# Designing a nanobody against a bacterial imine deaminase

The target is a bacterial reactive intermediate/imine deaminase.

Target sequence: MRTLVLAAMLAGLPAQAALADDRDASEKAESEIVFHTTEAAKKAGFPFSKAVEADGWIFLSGELGIKEGSGLVPGGIAPETRQTMLNIRQTLADQGLGMDRIVKCTAFLADMAEWPAFNTVYKEFFKDNYPARSALGASGLALNARVEIECIARR

Starting nanobody binder, numbered sequentially along the chain: QVQLQESGGGLVQAGSSLRLACAATGSSISGYDMGWYRQAPGKQRGMVAIIVFLVFTAYADSVKGRFTISRDNAKNTVYLQMNSLKPEDTATYYCHAEATIKNRRSSDDYDYWGQGTQVTVSS

The predicted pose of the binder on its target:
């Protein structure tokens, strides 16, 4: 039990105050860095979290244009960019955040000639301001994807 | 706070196919890593297939190439397509959900299991 282990680590706290302080201290310690992942993902050997939050900064793992167990969406850079941005949006929405909280994105393109088509779709996902951005060519992406995008958001 | 209900099990001949479904209620599965596990009598529950971070899959070696997990967030449902079934696949199959996004004080950090559906494969 966490209380047994935490009580061993925090044995100096009064019994009643220790339970209240333990939850408050535990909440503060947990709020410093939060790893959004699962035991299933760890046991399966996926060496990354969906996202990591530290001090109100949210670091998203890179996303591909993969749809819900169906693999990479067909049709190349435009549909892949759209699905990638939708996946980013869903991850933020699950945390109660909109796309307007994104401050930085990095786009990895398999072919820089596809930059204009990528931009056309990418810009549709932002309204008032665009995040800071780097965009660069990569020699290859997982699943032979045309694009991968990672973003950082501010809570 | 997600409730899981499996369906699609039954008695089939070896070589047949079945499709299991896991309907979720109470919360959207978009925030959950989903999986299928199975338990045969006298054995421990073991992973069959998972889909994590919405899109990444992993399979037990014994089912690779035969079983496919998928999810449809709009229908709040996870599926297991089971092809080329073998008697060794006989088990109770359980749907599992684990919250990917962690809340600091929420019971949403717990995992959830369905009640299971029986699959029996005769030779």
């Amino acid at each position: 039990m966490r209380t047994l282990v935490l009580a061993a680590m925090l044995a100096g706290l009064p019994a009643q105050a220790a339970l209240a302080d333990d939850r408050d201290a535990s909440e503060k310690a947990e709020s410093e860095i939060v790893f959004h992942t699962t035991e299933a993902a760890k046991k399966a050997g996926f060496p990354f979290s969906k996202a990591v939050e530290a001090d109100g900064w949210i670091f998203l793992s890179g996303e591909l244009g993969i749809k819900e167990g169906s693999g990479l969406v067909p049709g190349g850079i435009a549909p892949e960019t759209r699905q990638t941005m939708l996946n980013i949006r869903q991850t933020l929405a699950d945390q109660g955040l909109g796309m307007d909280r994104i401050v930085k994105c990095t786009a990895f393109l398999a072919d820089m000639a596809e930059w204009p088509a990528f931009n056309t779709v990418y810009k549709e996902f932002f309204k008032d301001n665009y995040p800071a951005r780097s965009a660069l060519g990569a020699s290859g992406l997982a699943l032979n994807a045309r694009v991968e995008i990672e973003c950082i958001a501010r809570r | 706070q997600v409730q899981l209900q499996e369906s699609g099990g039954g008695l089939v001949q070896a070589g047949s196919s079945l499709r299991l479904a896991c309907a979720a209620t109470g919360s959207s599965i978009s925030g959950y890593d989903m999986g299928w596990y199975r338990q045969a009598p006298g054995k421990q529950r073991g992973m069959v297939a998972i889909i994590v971070f919405l899109v990444f899959t992993a399979y037990a070696d014994s089912v690779k190439g035969r079983f496919t997990i998928s999810r449809d967030n709009a229908k709040n449902t996870v599926y297991l397509q089971m092809n080329s079934l073998k008697p060794e696949d006989t088990a109770t199959y359980y749907c599992h959900a684990e919250a990917t996004i962690k809340n600091r004080r929420s019971s949403d950090d717990y995992d959830y299991w369905g009640q299971g559906t029986q699959v029996t494969v005769s030779s």

Every effect described here rests on a prediction of the interface, so structures and outcomes alike are computed, not measured.

## CDR3 and the neighbouring loops

Trial 1. How would you characterise the predicted binding outcome of the binder replacement E98R?

Result: Greatly impaired predicted binding, so the starting design remains the incumbent, the best so far. The binder's Glu98, in CDR3, rests against target Thr38 and Glu39 and hydrogen-bonds to the backbone of Glu39 and Ala40. With arginine, the binder cannot be placed reliably. A longer, positive side chain probably fits poorly against backbone groups that donate hydrogen bonds.

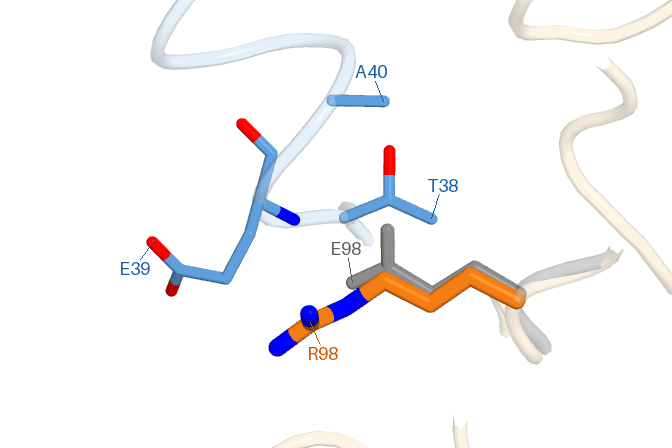
E98R laid onto the earlier pose, with the old side chain gray, the new one orange, and target Thr38, Glu39 and Ala40 blue. Here and below, any dashes link polar atoms that lie close in one sampled model; the text follows the consensus of the predictions, so the two can differ.

Trial 2. Is G31Y+T100N predicted to harm or help the complex?

Result: Harmful, and the incumbent stays. In CDR1, binder Tyr31 leans on target Asp94, but neighbouring Ser30 lets go of target Gln90. Binder Asn100 keeps the backbone hydrogen bond to target Thr37 while losing threonine's contact with target Lys50. Either replacement could be responsible.

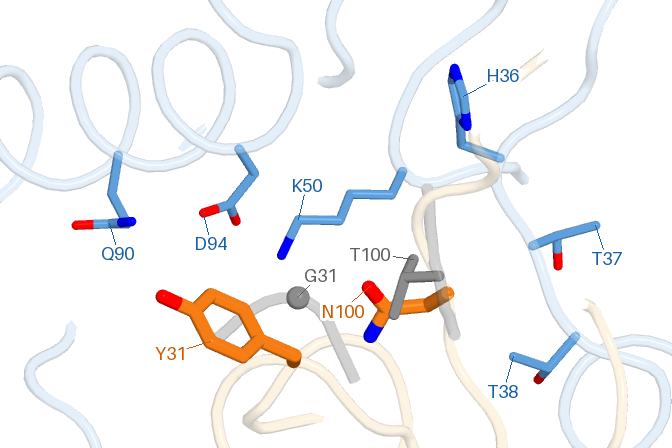
G31Y+T100N beside target Thr37, Lys50, Gln90 and Asp94.

Trial 3. Would you expect S30F+G31A+I50H to make the binder stick better?

Result: No, predicted binding is far worse, and the variant is dropped. In the incumbent, Ser30 hydrogen-bonds to target Gln90 and Asp94, and CDR2's Ile50 touches target Ala40. The variant has no dependable pose. Phenylalanine cannot make serine's side-chain bonds and histidine is more polar than isoleucine, but this trial cannot separate the causes.

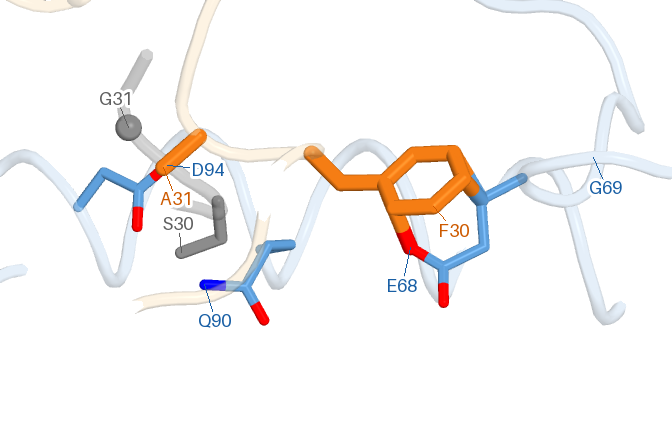
S30F and G31A near target Gln90 and Asp94.

Trial 4. What is the predicted binding outcome of F56Y?

Result: Essentially unchanged binding, and the incumbent keeps Phe56. Either ring at this CDR2 position lies against target Phe46 and Phe48. The aromatic contact survives, and the added hydroxyl appears to contribute little.

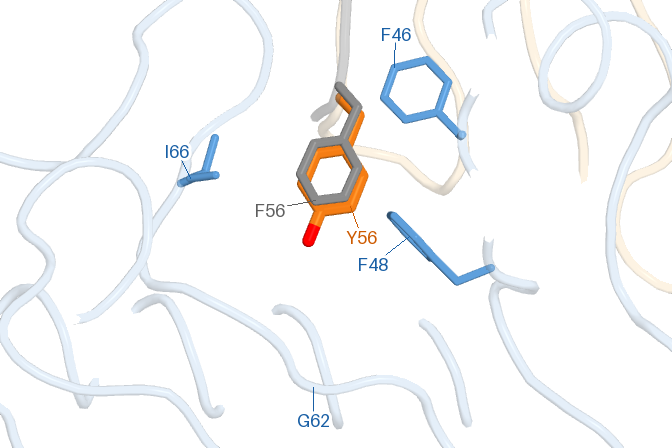
F56Y beside target Phe46 and Phe48.

## Around binder positions 101 and 98

Trial 5. Is L54N+I101F harmful or helpful to the modelled complex?

Result: Helpful, and this becomes the incumbent. Binder Ile101 touched target His36, Asp94 and Gln95. Phe101 gives up Asp94 but adds target Lys50, Ala51 and Thr91, suggesting that a broad ring fills this site more fully. Binder residue 54 only grazes the target before and after, though its share of the gain is unknown.

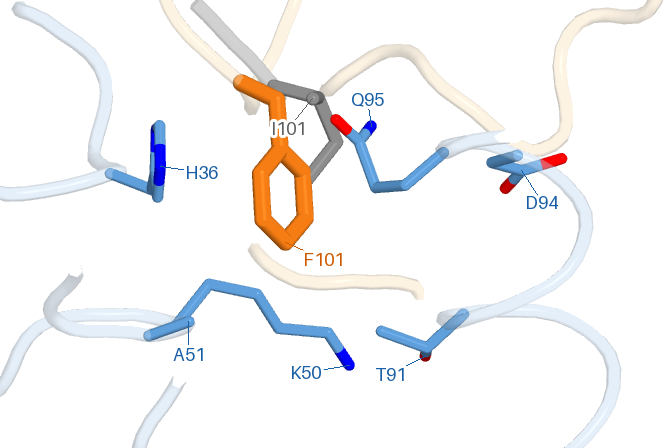
I101F among target His36, Lys50, Ala51, Thr91 and Gln95.

Trial 6. In your view, does E98S strengthen predicted binding?

Result: No, it makes it far worse, so Glu98 stays. No reliable pose emerges. Serine is probably too short to reach target Thr38 and the backbone of Glu39 and Ala40 as glutamate does.

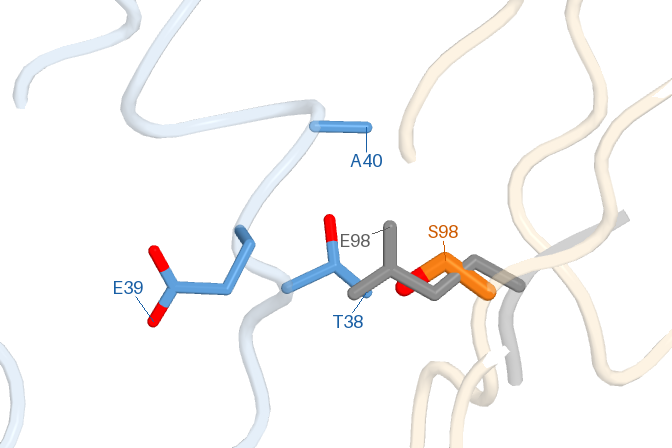
E98S near target Thr38, Glu39 and Ala40.

Trial 7. How would you describe the binding outcome of E98Q?

Result: Predicted binding is about unchanged, and the incumbent stands. Binder Gln98 still touches target Thr38, although the backbone hydrogen bonds and the contact with target Glu39 disappear. Set beside arginine and serine, this suggests that glutamate's size and shape matter more than its negative charge.

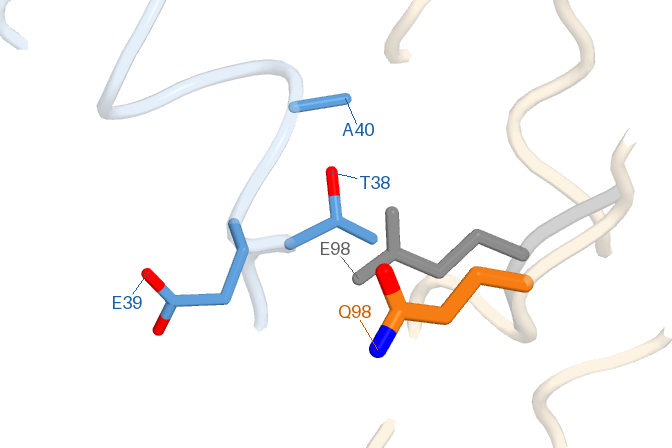
E98Q beside target Thr38, Glu39 and Ala40.

Trial 8. Does G31L+T57S+F101L harm or help the predicted complex?

Result: It harms it, and none is kept. Binder Leu101 retains target His36 and Gln95 but misses Lys50, Ala51 and Thr91. Binder Leu31 meets target Asp94 while Ser30 loses target Gln90, as happened in the Tyr31 variant. Binder position 57 stays peripheral. The missing ring and the extra bulk in CDR1 are both plausible causes.

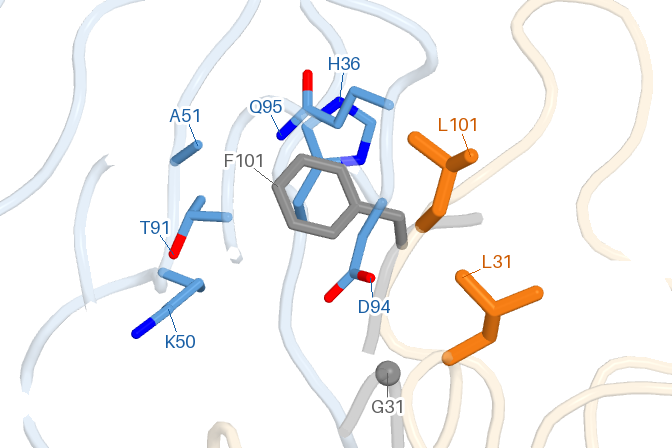
F101L and G31L with target His36, Lys50, Asp94 and Gln95.

## The CDR1 and CDR2 contacts

Trial 9. Should S30G+I51V+N54L make the binder hold the target more tightly?

Result: No, predicted binding is worse, so the incumbent remains. Binder Gly30 lacks the hydroxyl that bonded to target Gln90 and Asp94. Binder positions 51 and 54 had only glancing contacts, so the lost serine is the likeliest cause, although it is not tested alone.

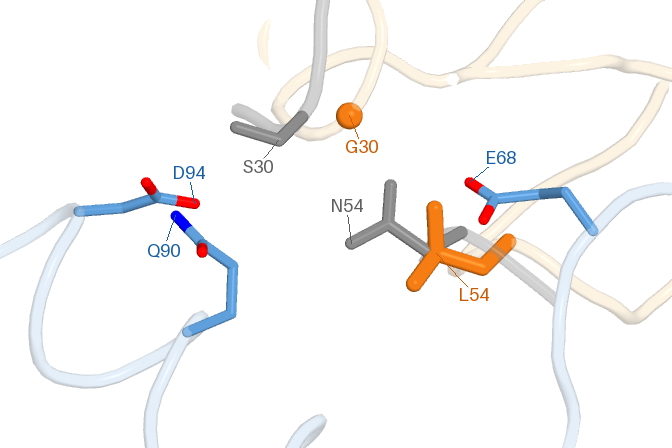
S30G and N54L near target Glu68, Gln90 and Asp94.

Trial 10. What binding outcome would you expect from I51P?

Result: Impaired predicted binding, and Ile51 stays. That binder residue merely brushes target Gly69, and proline makes no lasting contact. However, binder Phe56 loses target Phe48, and binder Phe101 loses target Lys50. Proline restricts the backbone and removes its amide hydrogen, so it may distort the strand supporting CDR2.

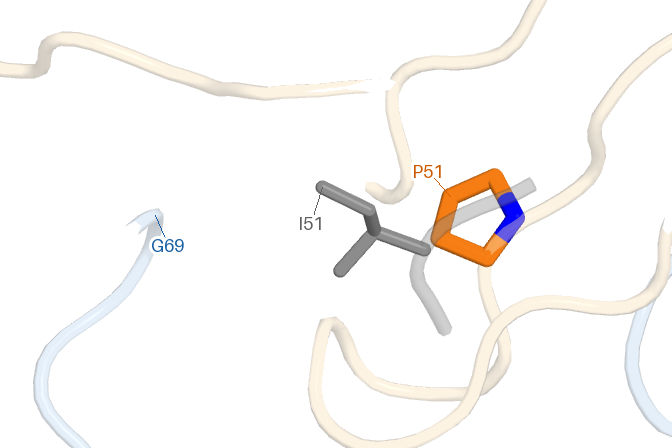
I51P near target Gly69.

Trial 11. Is F53D harmful or helpful to the computed complex?

Result: Neither; it is roughly neutral and is not adopted. Binder Phe53 nestles among target Thr37, Ala41, Phe48, Ser49 and Lys50. Aspartate trades that packing for a salt bridge to Lys50, while sitting near the like charge of target Glu63. The bridge and new contacts elsewhere in CDR2 may offset the lost ring.

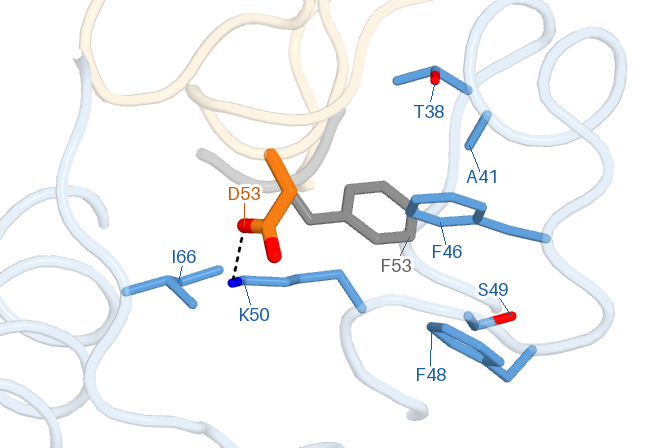
F53D among target Ala41, Phe48, Ser49 and Lys50.

Trial 12. Do you think V55W makes the binder stick better?

Result: Yes, it improves predicted binding and joins the incumbent. Binder Val55 touched only target Ile66, whereas Trp55 also reaches target Leu64 and Leu143. The large indole probably buries more of this hydrophobic patch, and here the gain belongs to a single replacement.

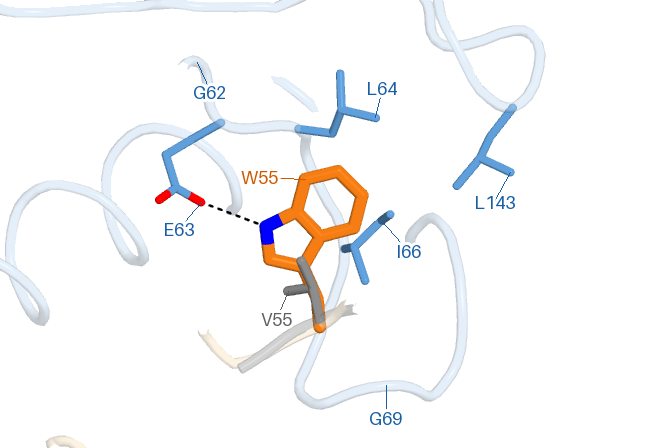
V55W beside target Leu64, Ile66 and Leu143.

Trial 13. How would you characterise the effect of G31A on binding?

Result: Little change in predicted binding, so Gly31 stays. Binder Ala31 keeps the backbone hydrogen bond that glycine now makes to target Asp94 and adds packing against it. A methyl group seems to fit without clear benefit.

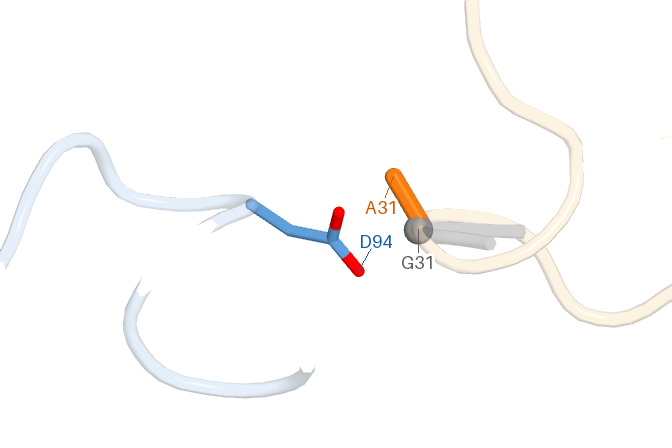
G31A beside target Asp94.

## Around target residues 36 to 50

Trial 14. Is F53S+T100I+F101I expected to harm or help the complex?

Result: Very harmful in the prediction, and the incumbent is retained. Binder Ser53 touches only target Phe46, with neither the ring's broad packing nor aspartate's salt bridge. Binder Ile101 regains target Asp94 but loses Lys50, Ala51 and Thr91. Binder Ile100 keeps its contacts and adds target Thr38, while Ser30 loses its bonds to target Gln90 and Asp94. Weakening several sites together may explain the large drop.

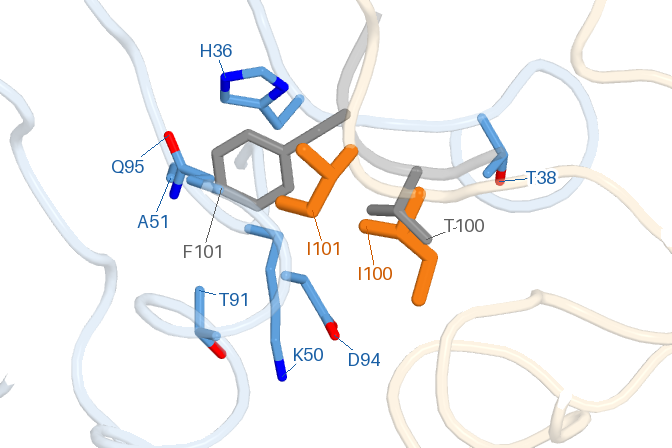
F101I and T100I with target His36, Thr38, Lys50 and Gln95.

Trial 15. Would S30T+F53W+A58L give the binder a firmer grip?

Result: Yes, predicted binding improves, and this becomes the incumbent. Binder Thr30 preserves the hydrogen bonds to target Gln90 and Asp94. Binder Trp53 keeps phenylalanine's partners and adds target Phe46, while binder position 58 shifts from Phe46 to target Lys43 and Ala44. Wider nonpolar coverage may outweigh losses such as binder Phe56's contact with target Phe48, but no single replacement can take the credit.

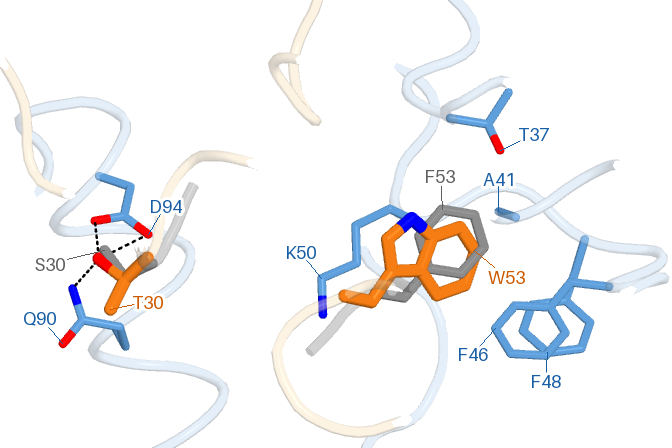
F53W and S30T with target Phe46, Phe48, Lys50, Gln90 and Asp94.

Trial 16. What is the expected binding outcome of D33S+E98T?

Result: Greatly impaired predicted binding, so the incumbent stands. Its Asp33 hydrogen-bonds to target Thr38 and touches Ala40, while its Glu98 bonds to the backbone of target Glu39. The variant cannot be positioned with confidence. Both new side chains are shorter and may fall short of this target segment, though their separate effects are unknown.

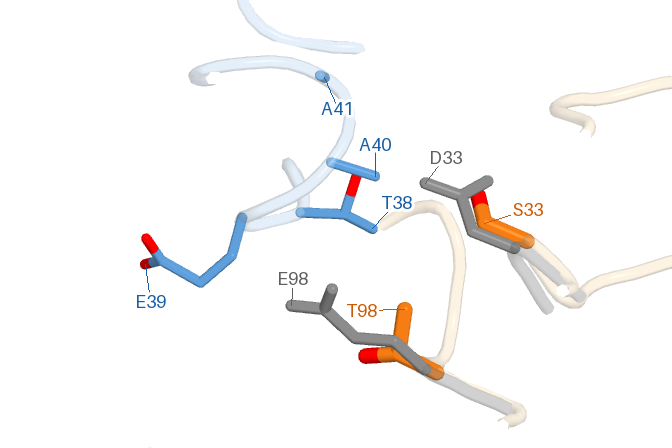
D33S+E98T laid onto the earlier pose, near target Thr38, Glu39, Ala40 and Ala41.

## The whole interface

The best design carries S30T+F53W+L54N+V55W+A58L+I101F. It is predicted to bind far better than the start, with a confidently modelled interface.

Final sequence: QVQLQESGGGLVQAGSSLRLACAATGSSITGYDMGWYRQAPGKQRGMVAIIVWNWFTLYADSVKGRFTISRDNAKNTVYLQMNSLKPEDTATYYCHAEATFKNRRSSDDYDYWGQGTQVTVSS

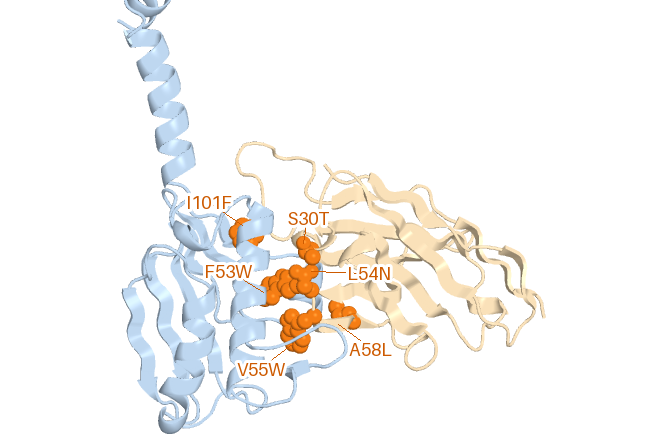
The final complex, with the target pale blue, the binder pale orange, and side chains that differ from the start as orange spheres.

What does this target want from a binder? The predictions favor large aromatic side chains: Phe101 against target His36, Ala51, Thr91 and Gln95; Trp55 against target Ile66; and Trp53 beside target Phe46, Phe48 and Lys50. Only Trp55 improves the design in a trial of its own. At binder position 53, aspartate does about as well as phenylalanine, and position 56 accepts phenylalanine or tyrosine.

They also favor preserving the binder's polar contacts. Position 30 suits serine or threonine, facing target Gln90 and Asp94, with glycine or alanine next door at 31. Near target Thr38, the binder does best keeping Asp33 and a glutamate or glutamine at 98.

The predictions argue against arginine or a short side chain at binder position 98, and against proline at 51. With less certainty, because those replacements came in groups, they also discourage bulk at 31, loss of the hydroxyl at 30, and an aliphatic residue in place of the ring at 101.